# Mutating a minibinder against Yersinia FlhE

The target was the flagellar protein FlhE from Yersinia.

Target sequence: MLTCLSRRVLVGLFSIGILPLNAMASGSWVADDIGITQSVRGVAISAKPLQSPVALAQDNARIVSISWRYQLMSAAPDGLQVKLCTPTRCMPLEGGSGLSRGLAGEAAATQLTFIYFIAGKGRVNPPLQVINHQVIVNYR

Starting binder sequence: SEEKRKEIYNVIFRVLQELRKKEFHKEAREIYEAWKIIRANPGVYKKMFEKMYKILKKLKDPKEKDEYLKKMAKLIKKAGKEFKEEMKRENQ

The two are predicted to dock like this:
Amino acid sequence: MLTCLSRRVLVGLFSIGILPLNAMASGSWVADDIGITQSVRGVAISAKPLQSPVALAQDNARIVSISWRYQLMSAAPDGLQVKLCTPTRCMPLEGGSGLSRGLAGEAAATQLTFIYFIAGKGRVNPPLQVINHQVIVNYR
Amino acid sequence: SEEKRKEIYNVIFRVLQELRKKEFHKEAREIYEAWKIIRANPGVYKKMFEKMYKILKKLKDPKEKDEYLKKMAKLIKKAGKEFKEEMKRENQ
Repeated sequence: MLTCLSRRVLVGLFSIGILPLNAMASGSWVADDIGITQSVRGVAISAKPLQSPVALAQDNARIVSISWRYQLMSAAPDGLQVKLCTPTRCMPLEGGSGLSRGLAGEAAATQLTFIYFIAGKGRVNPPLQVINHQVIVNYR
Repeated sequence: SEEKRKEIYNVIFRVLQELRKKEFHKEAREIYEAWKIIRANPGVYKKMFEKMYKILKKLKDPKEKDEYLKKMAKLIKKAGKEFKEEMKRENQ
């Protein structure tokens, strides 16, 4: 403990210290589901939305970051584009898993939707089959 | 083989997609969870396929009078038998 700095510096730090006591990350939630099937290019498909399986303690909690993963039955078709969306905005996903702050500031109790799109025209054979997808939402 | 397991898993995947189309979300979730357990530990397949089968056998659609739900239960029962044969092959 650095006690020798506490008297004079604490007066200034007390003003600042009140603010950070309630700004730290407070939790996370995890949700996963079976994904979608898509056999045509050029048509986006939205999966069933994901949301917290339990009520959050704070109604005003905000997303800090999201760890995400989706797993395919077969190799990704050329032109696969995947995004993760709140009702208000989307972030693109690079590869089958990652960690992103692209939805930071969105409500932590929001629904999150994976959206799959295969660029081009015509059919995909074999079809895109997403075995599952998952989010881990870190919030404060 | 991995290819044979993947074919069997594709049957489960298709059943799940059909259940979601018909909005049987609770049943789809339960079958999905059983499938996750099989993927993580194939040795428990007997119990998990029986659970999937029982879920489908008890499922009723008050707006549906066709044999569609019975067909899905039969597909899962067949998939379980094929998985049993694949587990025997892999243990030899």

Every structure and binding effect described here was predicted by computation rather than measured.

## Round 1: Position 29

The mutation R to K at position 29, in the binder's second helix, was predicted to be affinity-reducing. R29 had formed salt bridges with target D32 and D33 and a hydrogen bond to the D32 backbone, whereas lysine only grazed D32. Positive charge alone was apparently not enough, probably because arginine's broad guanidinium group can reach several acceptors at once.

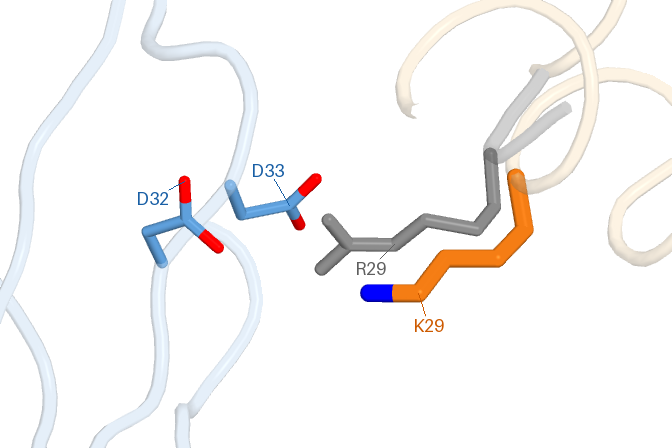
R to K at position 29 beside target D32 and D33, with the old side chain gray, the new one orange and target residues blue. Throughout, dashed lines are the polar contacts of just the one model drawn; the description keeps to bonds found in a majority of the models.

## Round 2: Positions 24, 29 and 73

Given F to Y at position 24, R to K at position 29 and A to K at position 73, predicted binding dropped. Binder positions 24 (a loop) and 73 (helix 4) had no lasting target contact before or after. K29 kept a salt bridge to target D33 but lacked arginine's bonds to D32. Elsewhere, binder Y9 gained contact with target I131, while binder Y32 and W35 lost packing. Round 1 makes K29 the likeliest cause.

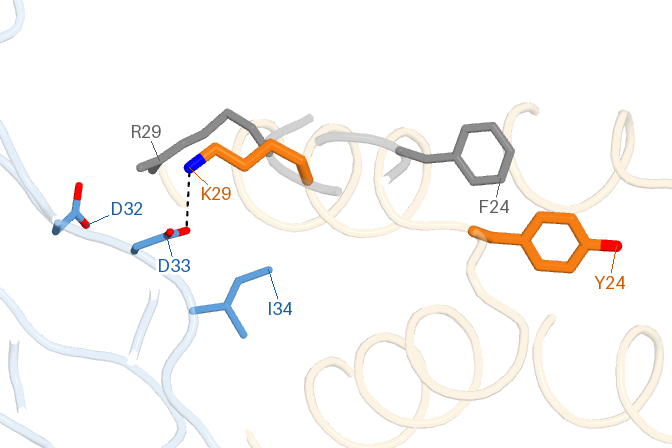
R to K at position 29 and F to Y at position 24, with target D32, D33 and I34.

## Round 3: Positions 17 and 20

If Q to W at position 17 and R to V at position 20 were made together, binding was expected to be far poorer. In helix 1, Q17 had hydrogen-bonded to the backbone of target G35, and R20 had rested against target I34. The variant could not be placed reliably on the target. Tryptophan may have been too bulky to replace glutamine there, but the two effects could not be separated.

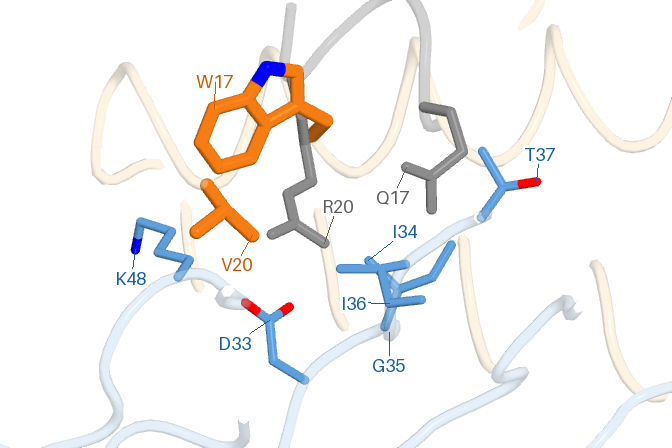
Q to W at position 17 and R to V at position 20, overlaid on the parent's pose near target D33, I34, G35 and T37.

## Round 4: Position 36

Following K to R at position 36, the target was predicted to be bound less well than by the parent sequence. K36, in helix 2, had made a salt bridge with target D32, while arginine found no steady partner. This mirrored round 1: which basic residue suits a site seems to depend on local geometry.

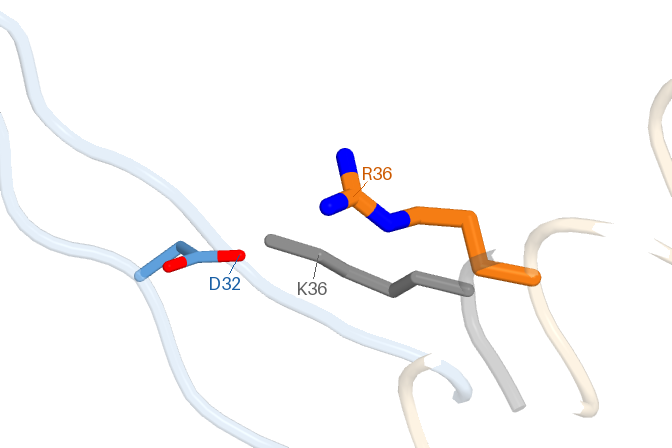
K to R at position 36, with target D32.

## Round 5: Position 39

Swapping R to L at position 39 left an about equally good binder in the prediction. Both side chains only brushed target I131 and N132 from helix 2. Binder K6 and F13 lost some packing, at no evident cost. The mutation was not kept, so the starting design remained the parent sequence.

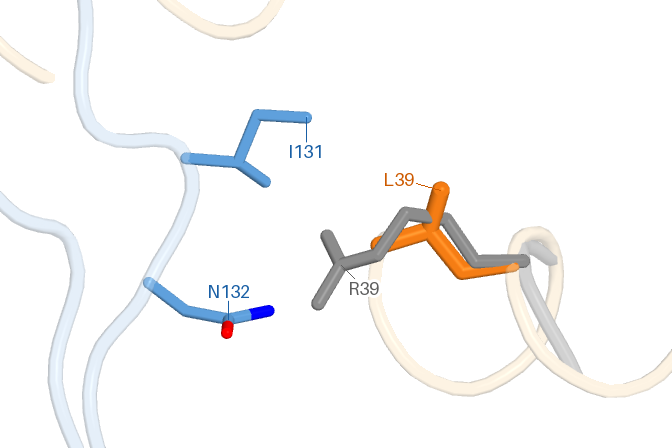
R to L at position 39 near target I131 and N132, with the old binder overlaid on the new pose.

## Round 6: Positions 10, 17 and 39

The combination of N to K at position 10, Q to F at position 17 and R to L at position 39 was predicted to be strongly affinity-reducing. No dependable binding arrangement emerged. Since L39 alone had been neutral, suspicion fell on the two helix 1 amides: N10 had hydrogen-bonded to target Q129, and Q17 to the backbone of target G35. A phenylalanine side chain cannot supply such a bond.

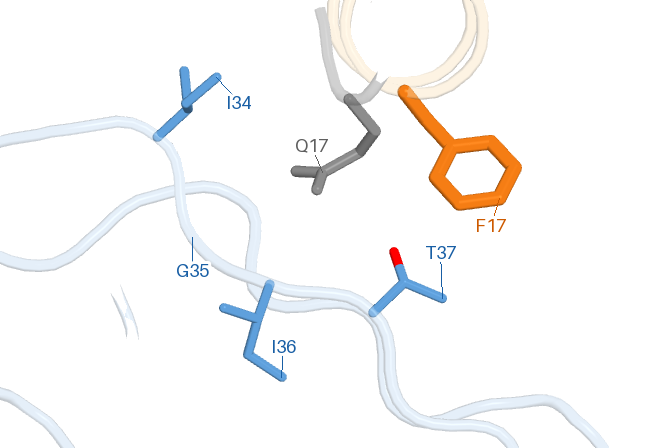
Q to F at position 17, with target I34, G35, I36 and T37.

## Round 7: Positions 35 and 44

With W to F at position 35 and V to K at position 44, computed binding rose. The smaller ring in helix 2 still lay against target I131, and binder R39 now packed there too. Position 44, in a loop, made no stable target contact as either residue. Neither mutation was tested alone, so neither could take the credit. Both were carried into the new parent sequence.

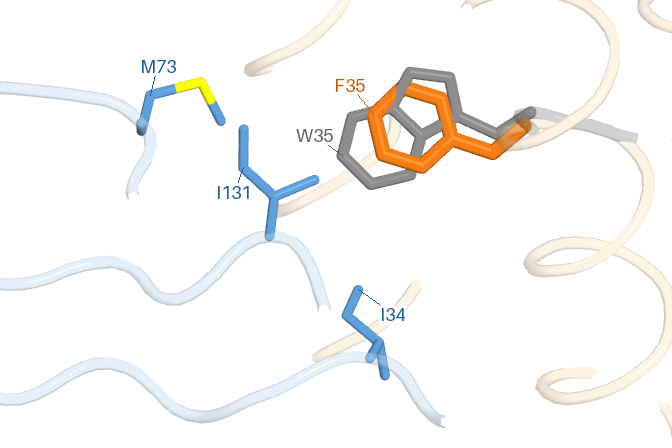
W to F at position 35, with target I34, M73 and I131.

## Round 8: Positions 6, 13 and 25

When K to H at position 6, F to A at position 13 and H to M at position 25 were made, binding was expected to be much poorer. F13, in helix 1, had covered target I34, T37, M73, Q129, V130 and I131, whereas binder K6 and H25 had only skimmed target M73 and K48, respectively. The variant had no trustworthy pose. Removing the ring from that largely hydrophobic patch was the most plausible cause.

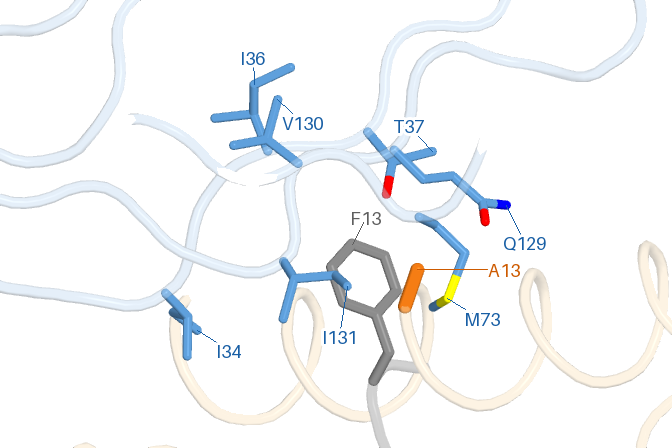
F to A at position 13, with target residues including I34, T37, M73 and I131.

## Round 9: Position 46

After K to A at position 46, the target was predicted to be held more weakly than by the parent sequence. This helix 3 position had no regular contact with the target in either form. Binder F13 lost its packing against target T37, but the contacts offered no direct link to the mutation.

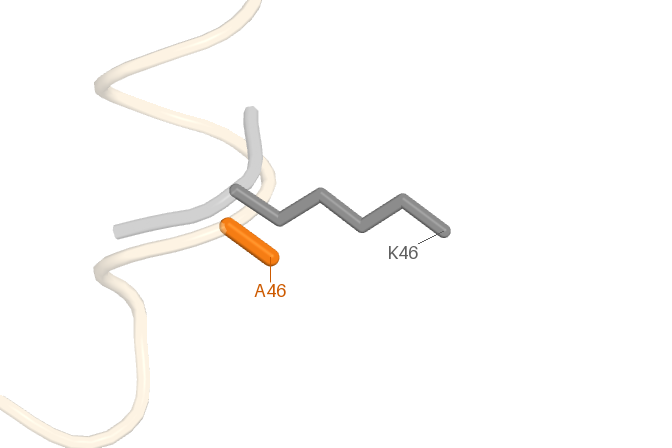
K to A at position 46, with no target residue near enough to draw.

## Round 10: Positions 6 and 13

Swapping K to R at position 6 and F to V at position 13 left a far weaker predicted binder. Its placement on the target was uncertain. K6 had made only glancing contact with target M73, while F13 had filled the middle of the interface. Valine is hydrophobic but was probably too short to span that surface, although R6 may also have contributed.

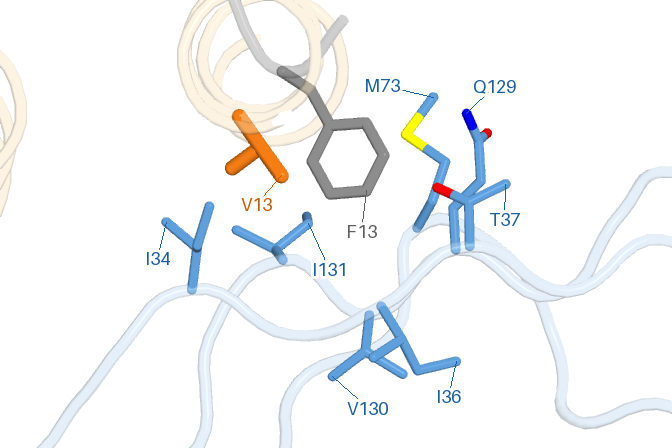
F to V at position 13, with target residues including I34, M73, Q129 and I131.

## Round 11: Position 6

On its own, K to L at position 6 was computed to be strongly affinity-reducing. Both residues, early in helix 1, scarcely reached target M73, and binder F13 lost its packing with target T37. Those small changes did not explain so large a drop. The result also cautioned against blaming rounds 8 and 10 entirely on F13, because both had replaced K6 as well.

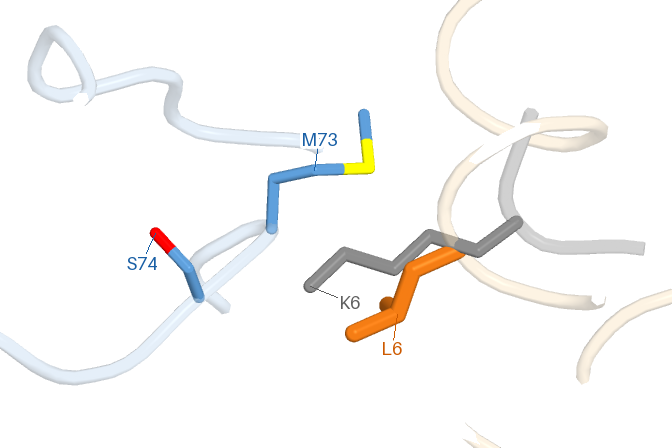
K to L at position 6, with target M73 and S74.

## Round 12: Position 80

Given G to E at position 80, modelled binding fell. Neither residue engaged the target from helix 4, though binder F13 again came away from target T37. A charged side chain in place of glycine might have disturbed the binder's own packing, but the interface contacts did not establish a cause.

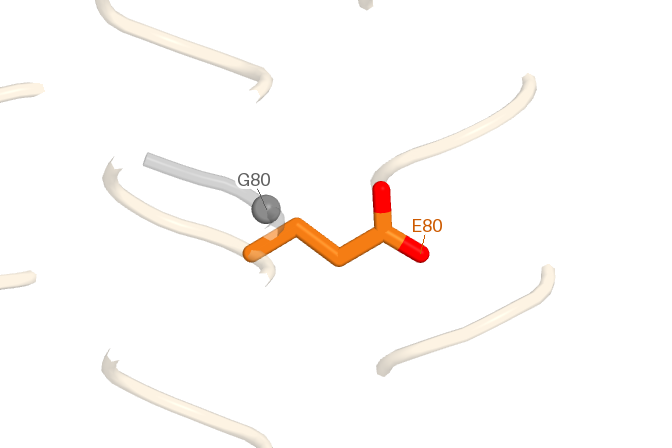
G to E at position 80, with no target residue within drawing range.

## Round 13: Position 17

If Q to V at position 17 was made, binding was expected to be far poorer. The hydrogen bond to the backbone of target G35 disappeared, and the binder shifted, putting valine against target M73 and Q129. Binder F13 lost target I34, T37 and M73, and binder R29 approached the like-charged target K48. New contacts from binder R20 to target I34 and V130 evidently did not compensate. Together with rounds 3 and 6, this suggested that glutamine's hydrogen bond held helix 1 in register.

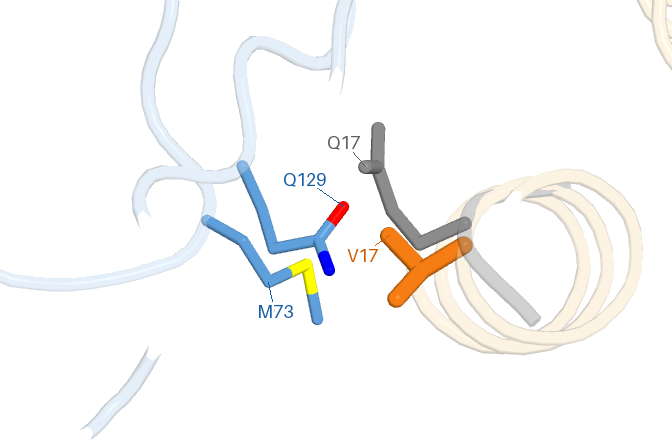
Q to V at position 17 near target M73 and Q129, with the old binder overlaid on the new pose.

## Round 14: Positions 10 and 39

Following N to Q at position 10 and R to L at position 39, the target was predicted to be bound worse than by the parent sequence. N10 had lightly touched target M73 and Q129, and Q10 brushed only the latter. L39 gave up arginine's packing against target I131. The binder also moved: its Y9 gained target I34, I36 and M73, while its F13 lost target M73, Q129 and V130. L39 had been neutral in round 5, but on a different parent, so either mutation could have been responsible.

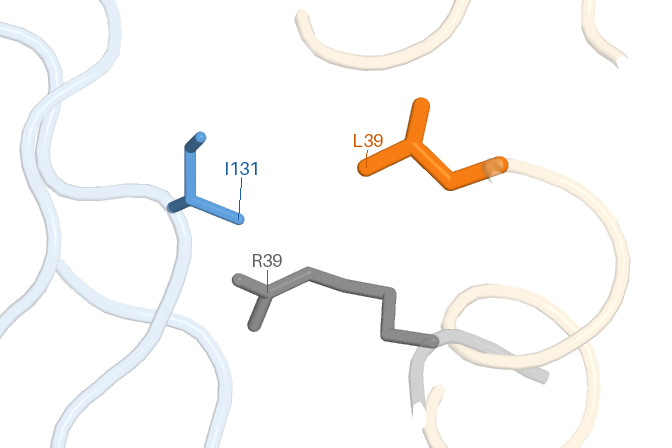
R to L at position 39 near target I131, with the old binder overlaid on the new pose.

## Round 15: Positions 25 and 32

Swapping H to Y at position 25 and Y to W at position 32, both in helix 2, gave a much weaker predicted binder. No convincing complex formed in the model. H25 had only grazed target K48, but Y32 had hydrogen-bonded to target D32 and the D33 backbone while packing against D32, D33, I34 and N132. Tryptophan is larger and has no hydroxyl, so it probably fitted poorly, though it was not tested alone.

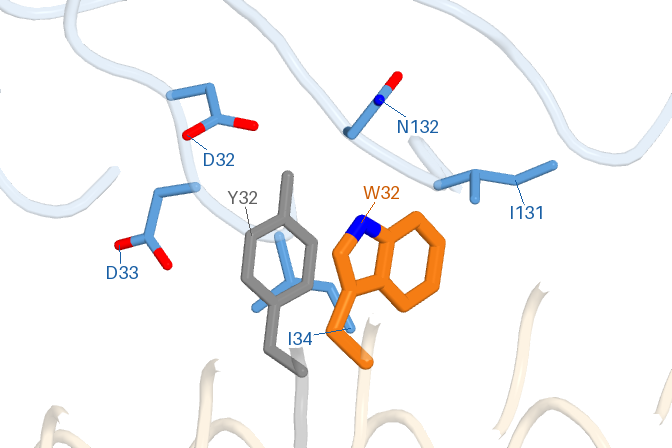
Y to W at position 32, overlaid on the parent's pose near target D32, D33, I34 and N132.

## Round 16: Positions 16, 20 and 29

The mutant with L to D at position 16, R to F at position 20 and R to H at position 29 had sharply reduced predicted affinity. It could not be positioned with confidence. L16 had lain against target I34, R20 had paired with target D33, and R29 with both target D32 and D33. Removing two arginines and adding a carboxylate beside a hydrophobic residue and an acidic pair could each have hurt.

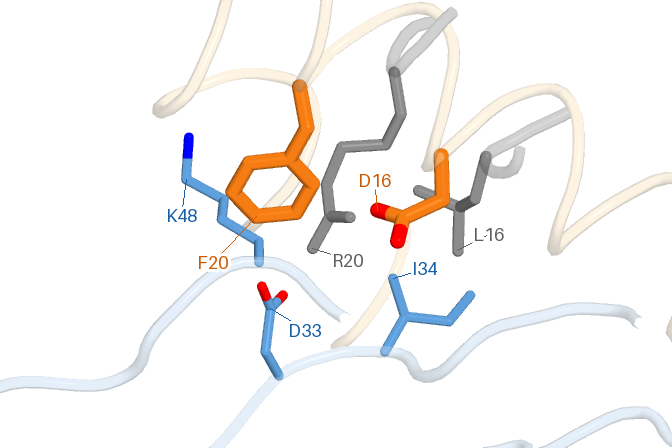
R to F at position 20 and L to D at position 16, overlaid on the parent's pose near target D33, I34 and K48.

## Round 17: Position 14

With R to N at position 14, predicted binding rose. R14, in helix 1, had no consistent target contact, and asparagine just reached target Q129. Binder Q17 gained packing against target T37, while binder F13 lost target V130. The shorter side chain may have let the helix settle better, but the contacts explained the gain only partly. N14 joined F35 and K44 in the parent sequence.

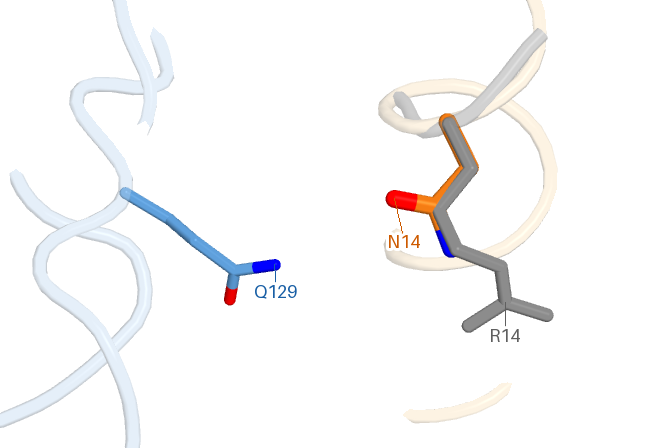
R to N at position 14, with target Q129.

## Round 18: Positions 23, 35 and 48

When E to G at position 23, F to W at position 35 and M to Q at position 48 were made, binding was expected to be better. The restored tryptophan packed against target M73 as well as I131. Binder positions 23 (a loop) and 48 (helix 3) made no steady target contact either way. The larger ring may have helped, but the opposite swap had accompanied a gain in round 7, so neither aromatic was shown to be superior. All three mutations were kept.

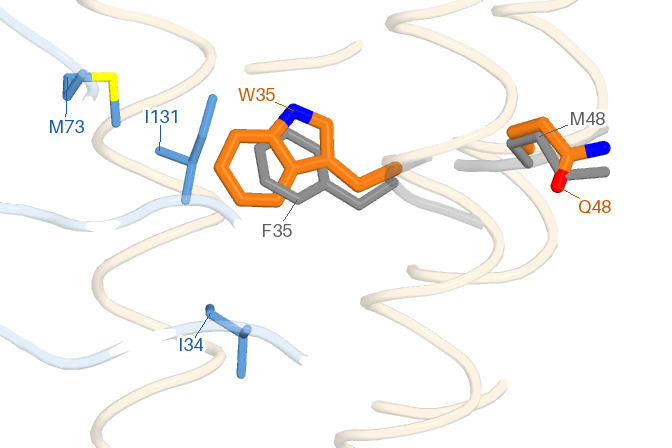
F to W at position 35 and M to Q at position 48, with target I34, M73 and I131.

## The final design and what FlhE favors

The round 18 design was the best overall, with a confidently modelled interface and far better predicted binding than the start. It differed from the start by N14, G23, K44 and Q48.

Final binder sequence: SEEKRKEIYNVIFNVLQELRKKGFHKEAREIYEAWKIIRANPGKYKKQFEKMYKILKKLKDPKEKDEYLKKMAKLIKKAGKEFKEEMKRENQ

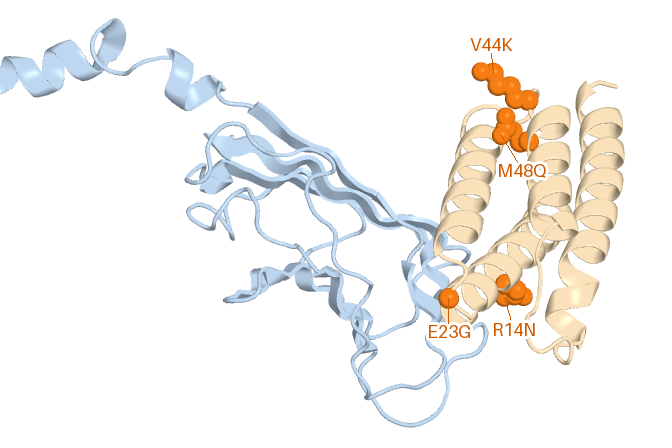
The final complex, with the target pale blue, the binder pale orange and side chains that differ from the start as orange spheres.

The predictions favor a binder whose first two helices cover the hydrophobic patch formed by target I34, M73 and I131. On the binder, that means a large ring such as F13, a nonpolar L16, and either F or W at position 35, with Y9 and R39 adding packing. They also favor well-placed hydrogen bonds, from binder Q17 to the target G35 backbone, binder N10 to target Q129, and binder Y32 to target D32 and D33. That acidic pair was best matched by arginines at binder positions 20 and 29 and lysine at 36.

The predictions argue against treating K and R as interchangeable, putting a hydrophobic residue at binder position 17 and, on the evidence of combined mutations, shrinking F13, enlarging Y32 or making position 16 acidic. They also favor keeping binder K6, K46 and G80, since having little or no target contact did not make a position safe to mutate.